# Mutations in a nanobody modelled against dihydrofolate reductase

The starting design is a 120-residue nanobody (VHH) that sits against a helix and neighbouring loops of dihydrofolate reductase from the Bacteroidota/Chlorobiota group. All structures and binding effects described here are computed, and none has been measured. Residues are numbered sequentially along each chain, not by an antibody scheme.

Target: MVKEKLKRIIISAVSANGVIGSNNKIPWHSKEELKHFKNTTFGHPVLMGRKTFQSLDNVLEGRLNIVISARKITDKNVLTFSSVGKAYQYLRKNKYEKVYICGGGRIYRNTVRHAEEMIISWMNFNTQGNIYFPKINKAKWKIINEEQFKDFVVKYYLRI

Starting design: QVQLQESGGGLVQPGGSLRLSCAASGSLDDDNIRGWYRQDPGKGRELVALIITNGKAAYAGSVKGRFTISRDNAKNTVYLEMSSLKPEDTAVYYCNALDPSSRGSNISFWGQGTQVTVSS

Folding the sequences together gives this model.
């Protein structure tokens, strides 16, 4: 018997034209979107690629920070794994119920095929960028809820 | 200027319980994070628990299941209910408030600390 089911949840903020990054940076700032991200992920593991982690000013407080990288990151609040699969194995062994997958583009591409849910903040503007969120296959994803904010809408997707 | 005042520390036997309180005065953004840290002499401060305004909490592994953080937003007060206390929990406990700033950084405010001693 599998001891627990780890729910793998993609969370992202995406411009109206699909951009999640430009020159290794998030090319916009939304205080309310950052608050939504914090409120949603607080108390749960967050998983990201090395470049995404390096773009943060600090570790994400109140969350177990998991970084996918060949090189270990020296911070007692950060766990490093060489692959997403190894991170999942660790989380299952330690009985975590959820993990939020927070990017970047390579991590999203590698995880969208096995994530059970997505929570995507669709910003109401276009922006220029060179890193895009993966194309969403509408045959495999159903929108089950939406939450409207002033400058974005959060869409909740369940894998069909 | 934000000021934090802890209370509730003391001496207890192993297996005992204590409740710490931390009242905040001054202006905190309503999107703040409140928390408890602890420190042994000569060592750095170690996270114990954090709580956000909507009541969601995060705990250090060493205290999960034994400690409970809560907050009363109307009183600007956070609590740490500690049970099943062990000698390893002996430390000065500091309350903390993290006030948000741009780009995910937070400004920290600290209380003066309250001693918790777990000894037979």
């Amino acid at each position: 018997m599998v001891k627990e089911k780890l729910k793998r949840i993609i969370i992202s903020a995406v411009s109206a034209n699909g951009v999640i990054g430009s020159n290794n940076k998030i090319p916009w700032h939304s205080k309310e979107e950052l608050k939504h991200f914090k409120n949603t992920t607080f108390g749960h593991p967050v998983l990201m690629g090395r470049k995404t982690f390096q773009s943060l000013d600090n570790v994400l407080e109140g969350r177990l920070n998991i970084v996918i990288s060949a090189r270990k990151i020296t911070d007692k609040n950060v766990l490093t794994f060489s692959s997403v699969g190894k991170a999942y194995q660790y989380l299952r062994k330690n009985k975590y119920e959820k993990v939020y997958i927070c990017g970047g583009g390579r991590i999203y591409r590698n995880t969208v095929r096995h994530a059970e849910e997505m929570i995507i903040s669709w910003m109401n503007f276009n922006t220029q960028g060179n890193i895009y969120f993966p194309k969403i296959n509408k045959a495999k994803w159903k929108i089950i809820n939406e939450e409207q904010f002033k400058d974005f809408v959060v869409k909740y997707y369940l894998r069909i | 200027q934000v000021q934090l005042q802890e209370s509730g520390g003391g001496l207890v036997q192993p297996g005992g319980s204590l409740r710490l309180s931390c009242a905040a005065s001054g202006s905190l953004d309503d999107d703040n994070i409140r928390g408890w840290y602890r420190q042994d002499p000569g060592k750095g401060r170690e996270l114990v628990a954090l709580i956000i305004t909507n009541g969601k909490a995060a705990y250090a592994g060493s205290v999960k299941g034994r400690f409970t953080i809560s907050r009363d937003n109307a009183k600007n007060t956070v609590y740490l209910e500690m049970s099943s206390l062990k000698p390893e929990d002996t430390a000065v406990y500091y309350c903390n408030a993290l006030d948000p700033s741009s780009r995910g950084s937070n400004i920290s405010f600290w209380g003066q600390g309250t001693q918790v001693t777990v000894s037979s």

In CDR1, the binder's Asp31 rests on target Lys35 and forms a salt bridge and a backbone hydrogen bond with Lys38. Binder Ile33, together with Leu50 and Ile52 of CDR2, surrounds target Phe42. Binder Lys56 hydrogen-bonds to the backbone of target Asn39, and binder Ala58 lies against target Gly62. In CDR3, Leu98 and Asn106 meet the target's Glu61, while Ser105 hydrogen-bonds to its Asp57.

Each mutant is built on the running best and compared with it.

## Ile33Val + Ile52Glu

This pair is predicted to diminish binding sharply, and the starting design remains the running best. Both binder isoleucines lie against target Phe42, with Ile52 also touching Asn39, but the mutant cannot be placed reliably. Shortening one side chain and charging the other probably weakens the nonpolar cover over the aromatic ring.

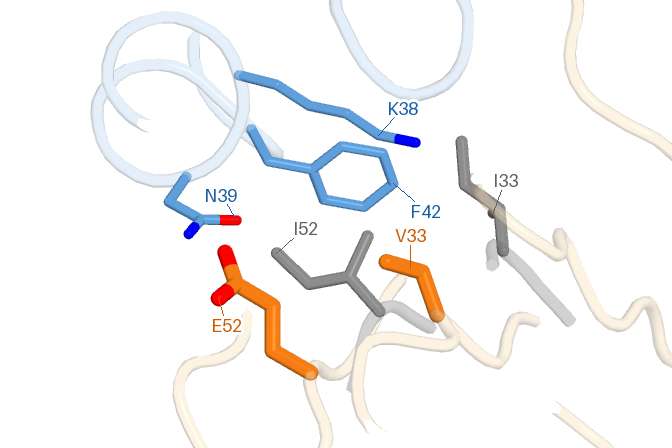
Ile52Glu and Ile33Val beside target Lys38, Asn39 and Phe42, with old side chains gray, new ones orange and target residues blue. Each close-up shows one of several predicted models, with close polar atoms joined by dashes; only those that persist from model to model count as bonds in the text.

## Asp31Thr + Ile51Leu

Predicted affinity is far lower, and the pair is dropped. No dependable pose emerges. Binder Ile51 only grazes target Phe42, whereas Asp31 pairs with target Lys38. Neutral threonine cannot form that salt bridge, which makes it the likelier cause, although the mutations are not separated.

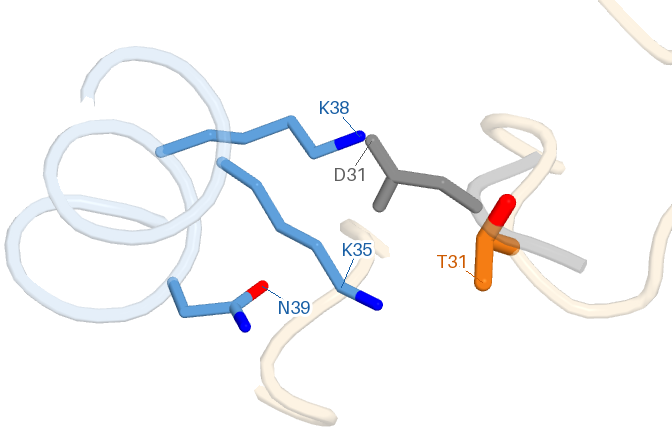
Asp31Thr laid onto the earlier design's pose, near target Lys35, Lys38 and Asn39.

## Pro100Glu

Pro100Glu is predicted to boost binding and becomes the running best. The CDR3 proline has no persistent contact with the target, whereas glutamate forms a salt bridge with target Arg63. An acid suits this lysine- and arginine-rich surface, and the new pairing appears to outweigh the loss of binder Asp31's backbone hydrogen bond and binder Ala58's contact with target Gly62.

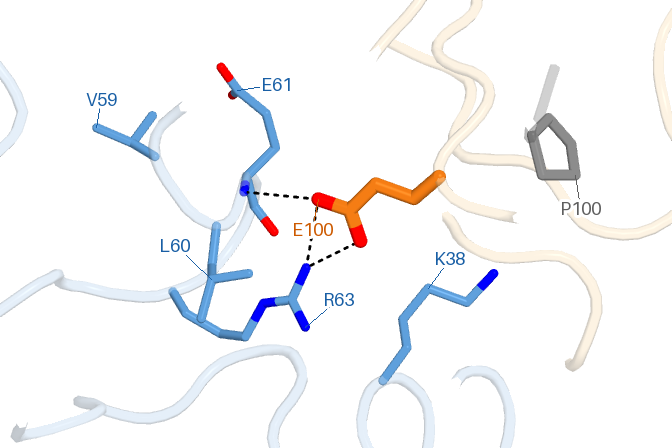
Pro100Glu with target Lys38, Glu61 and Arg63.

## Ile52Glu + Gly104Glu

Modelled affinity falls steeply, so neither mutation is kept. Binder Ile52 now lies across target Lys38, Asn39 and Phe42, and binder Gly104 brushes target Asp57. The mutant has no well-defined pose. One glutamate removes a hydrophobic contact and the other may be repelled by Asp57, so either could be responsible.

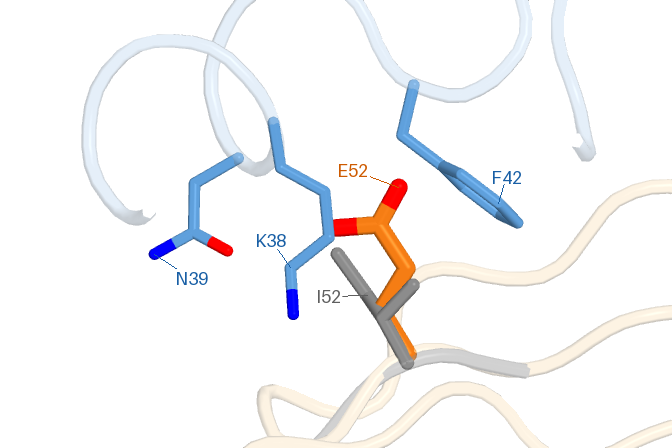
Ile52Glu laid onto the earlier design's pose, near target Lys38, Asn39 and Phe42.

## Gly104Ser + Asn106Gln

Predicted affinity is essentially unchanged, and the running best stands. Binder Ser104 skims target Ser55 and Asp57, much as glycine skims Asp57. Binder Gln106 trades asparagine's packing against target Asn58 for light contact along Asp57 to Val59. These polar replacements seem tolerated here without adding a firm interaction.

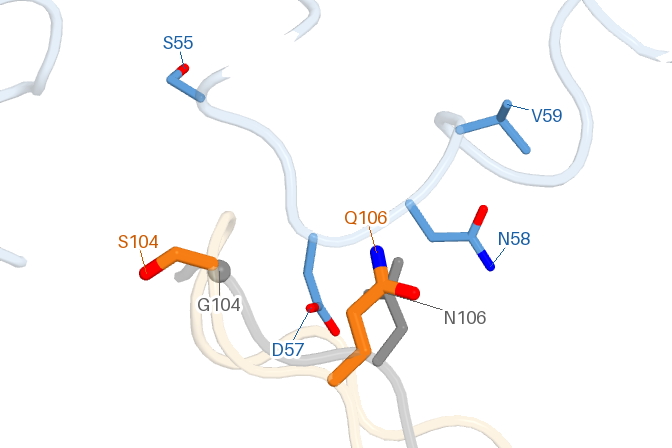
Asn106Gln and Gly104Ser beside target Ser55, Asp57, Asn58 and Val59.

## Ile52Phe + Ser105Gly

The pair is predicted to diminish binding greatly and is set aside. The mutant's position on the target is uncertain. Phenylalanine keeps binder position 52 hydrophobic but may fit poorly among target Lys38, Asn39 and Phe42. Binder Ser105 has only a faint contact with target Asp57 at this stage, though glycine could also loosen CDR3.

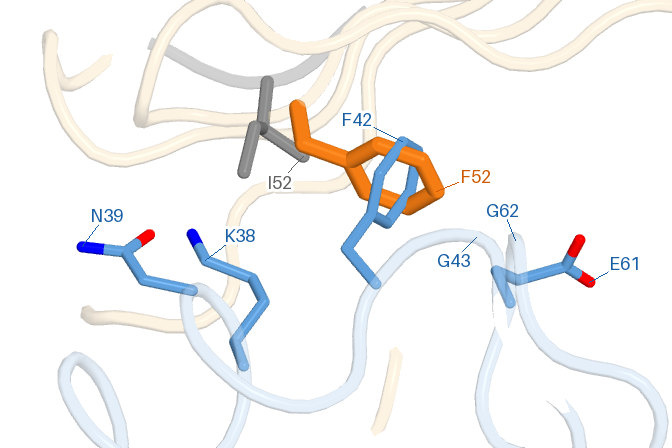
Ile52Phe laid onto the earlier design's pose, near target Lys38, Asn39, Phe42 and Glu61.

## Asp29Glu + Arg103Tyr

Predicted affinity is higher, and both mutations enter the running best. Binder Glu29 keeps the salt bridge that aspartate makes with target Lys31. Binder Tyr103, like arginine, lies on target Ile26 and Leu34, but it also reaches Phe37 and hydrogen-bonds to Glu33. A ring tipped with a hydroxyl suits this largely nonpolar patch, although the tyrosine is not tested alone. Meanwhile, binder Glu100 leaves target Arg63 and settles against Leu34.

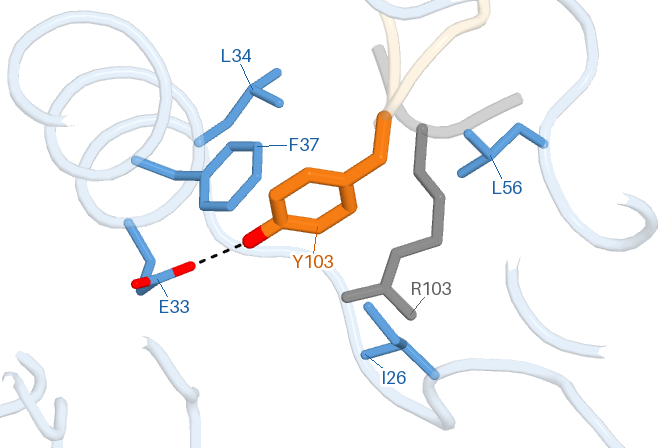
Arg103Tyr, with the old binder laid onto the new pose, among target Ile26, Glu33, Leu34 and Phe37.

## Ile33Asn + Ser102Ala

A large loss of affinity is predicted, and the running best is retained. The mutant lacks a credible pose. Binder Ile33 now leans on target Lys38, and polar asparagine is probably a poor substitute for its hydrocarbon surface. Binder Ser102 makes only glancing contact with target Leu34, but a cost from alanine cannot be excluded.

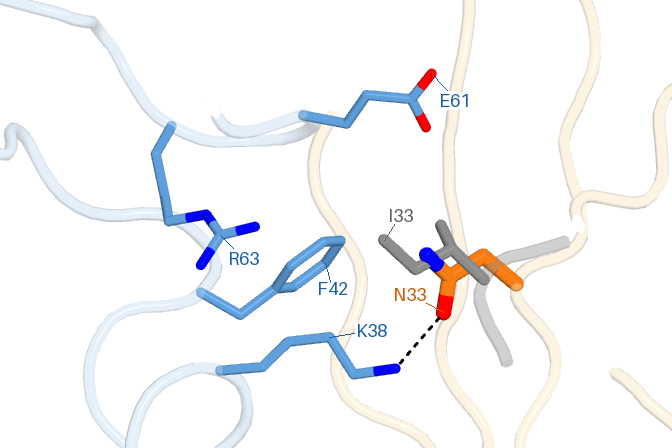
Ile33Asn near target Lys38, Phe42, Glu61 and Arg63.

## Ala58Val + Ser102Pro

Together these mutations are predicted to boost binding, and both are carried forward. Binder Val58 contacts target Phe42, as alanine does by this stage. Where serine hardly meets target Leu34, binder Pro102 nestles against Leu34 and Leu60, with backbone-to-backbone hydrogen bonding to Asp57 and Asn58. The proline may help by adding nonpolar surface and stiffening CDR3.

Contacts also shift elsewhere. Binder Ile33 gains target Phe42 and Glu61, and binder Glu100 moves from target Leu34 back to Arg63. Binder Ile52 loses target Lys38, and binder Tyr103 loses its hydrogen bond.

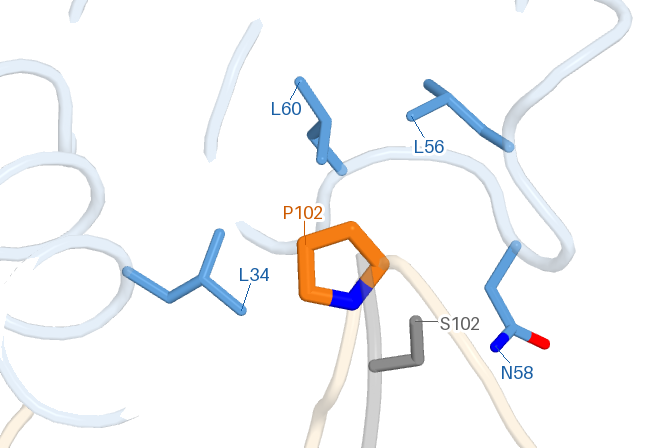
Ser102Pro, with the old binder laid onto the new pose, beside target Leu34, Leu56, Asn58 and Leu60.

## Leu98Ile + Gly104Tyr

Predicted affinity is lower with this pair, which is not adopted. Binder Ile98 still rests on target Glu61. However, the backbone hydrogen bonding of binder Gly104 to target Asp57 and Asn58 gives way to a marginal touch between tyrosine and Asp57. Binder Ile33, Leu50 and Pro102 also lose contact with target Glu61, Phe42 and Leu60, respectively. The bulky ring may keep the two loops from lying close.

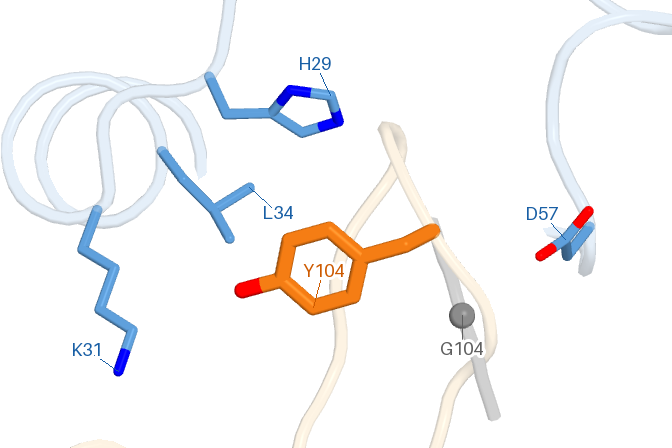
Gly104Tyr near target His29, Lys31, Leu34 and Asp57.

## Ser101Thr + Pro102Ser

This mutant has higher predicted affinity and takes over as the running best, with position 102 back to serine. The backbone hydrogen bond at binder position 101 switches from target Asn58 to His29. Binder Ser102 gives up proline's packing and hydrogen bonding and only brushes target His29 and Leu34.

Binder Ile52 regains target Lys38, binder Glu100 regains target Leu34, and binder Tyr103 again hydrogen-bonds to target Glu33. Binder Ile33 and Leu50 both leave target Phe42, and Ile33 also leaves Glu61. These trades do not clearly explain the gain, but they suggest that the proline is dispensable.

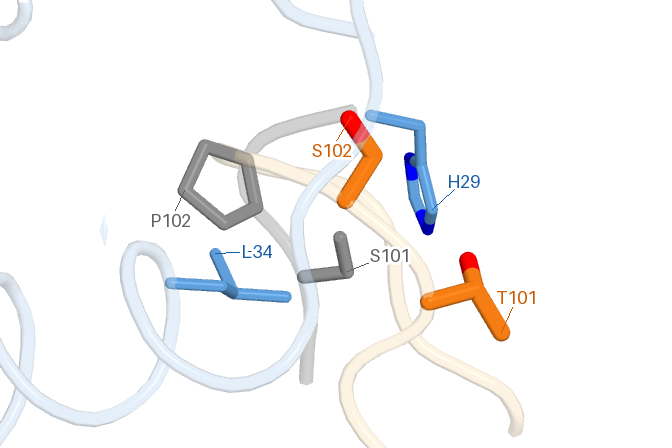
Pro102Ser and Ser101Thr, with the old binder laid onto the new pose, beside target His29 and Leu34.

## Glu29Asp + Ile33His

Predicted affinity drops markedly, and the pair is discarded. No reliable pose is found. Binder Glu29 pairs with target Lys31, but aspartate makes the same salt bridge in an earlier design. Suspicion therefore falls on histidine, whose polar ring replaces binder Ile33 against target Lys38.

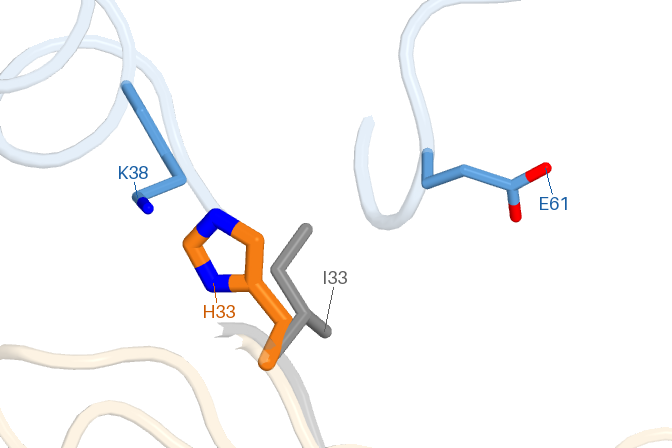
Ile33His laid onto the earlier design's pose, near target Lys38 and Glu61.

## Ile52Val + Gly104Arg

These mutations are predicted to diminish binding severely, leaving the running best in place. The mutant does not settle into a clear pose. Valine offers less surface than binder Ile52 to target Lys38, Asn39 and Phe42. Arginine could in principle pair with target Asp57, but its bulk may disrupt the backbone bonding of binder Gly104 to Asp57 and Asn58.

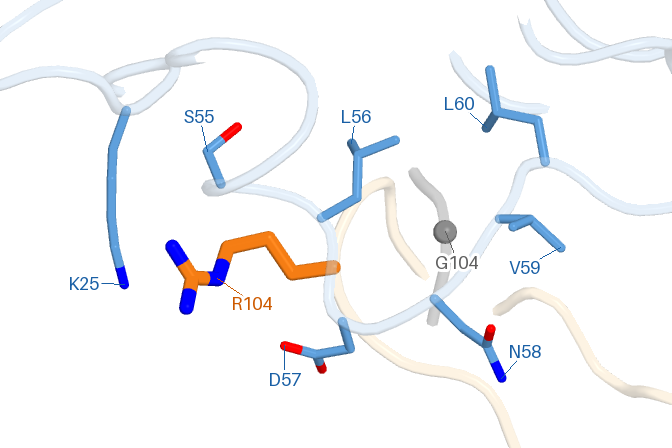
Gly104Arg laid onto the earlier design's pose, near target Leu56, Asp57, Asn58 and Val59.

## Asn54Pro + Ser105Gln

Computed affinity is much lower, so the pair goes no further. The mutant's placement is unresolved. Binder Asn54 only skims target Asn39, but proline could distort CDR2. Binder Ser105 now sits against target Asp57 and hydrogen-bonds to it, an arrangement the longer glutamine may not reproduce.

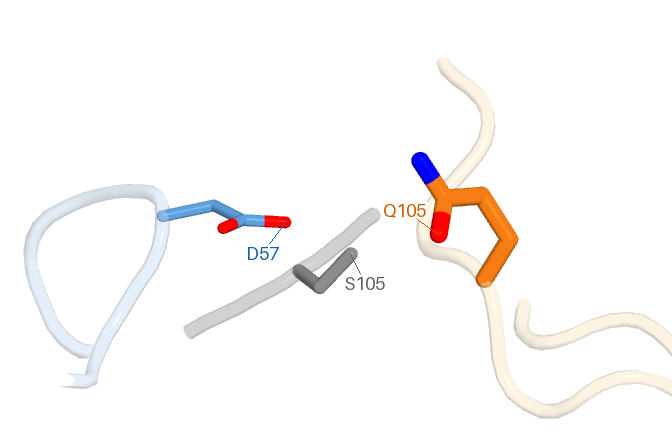
Ser105Gln laid onto the earlier design's pose, beside target Asp57.

## Asp31Leu + Gly104Asn

The pair is predicted to diminish binding substantially and is not retained. The model gives no trustworthy pose. Leucine removes the salt bridge from binder Asp31 to target Lys38, while asparagine may crowd the backbone contact of binder Gly104 with target Asp57 and Asn58. Their separate effects are unknown.

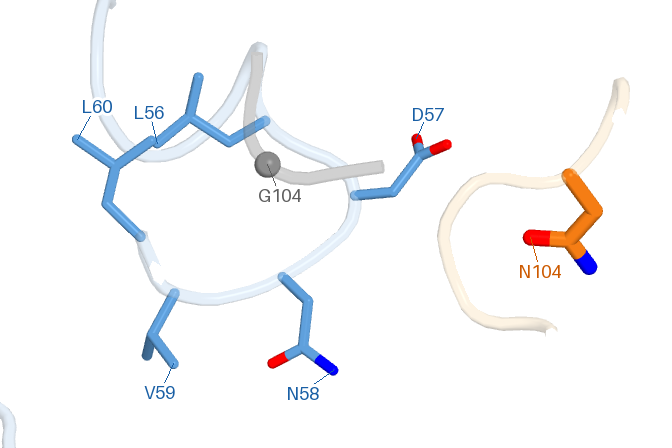
Gly104Asn laid onto the earlier design's pose, near target Leu56, Asp57, Asn58 and Val59.

## The final design

The overall best carries Asp29Glu + Ala58Val + Pro100Glu + Ser101Thr + Arg103Tyr. Its predicted affinity is far higher than that of the starting design, and its interface is modelled with confidence.

Final design: QVQLQESGGGLVQPGGSLRLSCAASGSLEDDNIRGWYRQDPGKGRELVALIITNGKAVYAGSVKGRFTISRDNAKNTVYLEMSSLKPEDTAVYYCNALDETSYGSNISFWGQGTQVTVSS

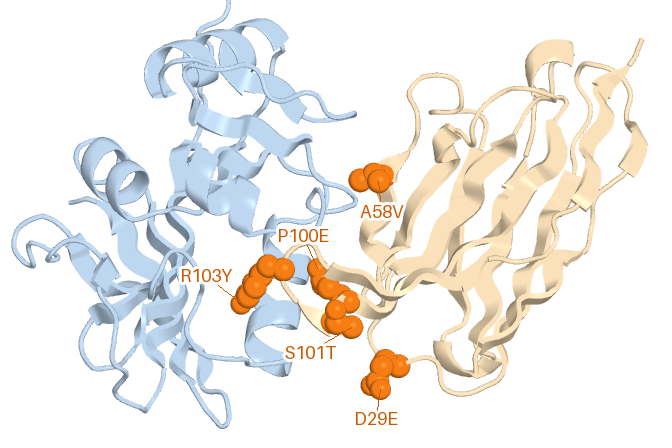
The final complex, with the target pale blue, the binder pale orange and side chains that differ from the start as orange spheres.

## What the target wants from a binder

The predictions favor acids facing the basic residues of the target's helix. Binder Glu29 pairs with target Lys31, and binder Asp31 and Glu100 both pair with target Lys38 in the final design. They also favor aliphatic side chains along target Lys38 and Phe42, supplied by binder Ile33, Ile52 and Val58. Binder Lys56 and Leu98 keep their original contacts with target Asn39 and Glu61.

In CDR3, the favored arrangement has Tyr103 covering target Ile26, Leu34 and Phe37 while hydrogen-bonding to Glu33, and Thr101 making a backbone hydrogen bond to target His29. Small residues suit the target loop at Asp57 and Asn58, where binder Gly104 bonds through its backbone and Ser105 hydrogen-bonds to Asp57.

The predictions argue against removing the acid at binder position 31, replacing Ile33, Ile52 or Ser105, and putting anything larger than serine at 104. Each of these changes is tested only alongside another mutation, so the warnings are inferences, strongest where several different substitutions fare poorly.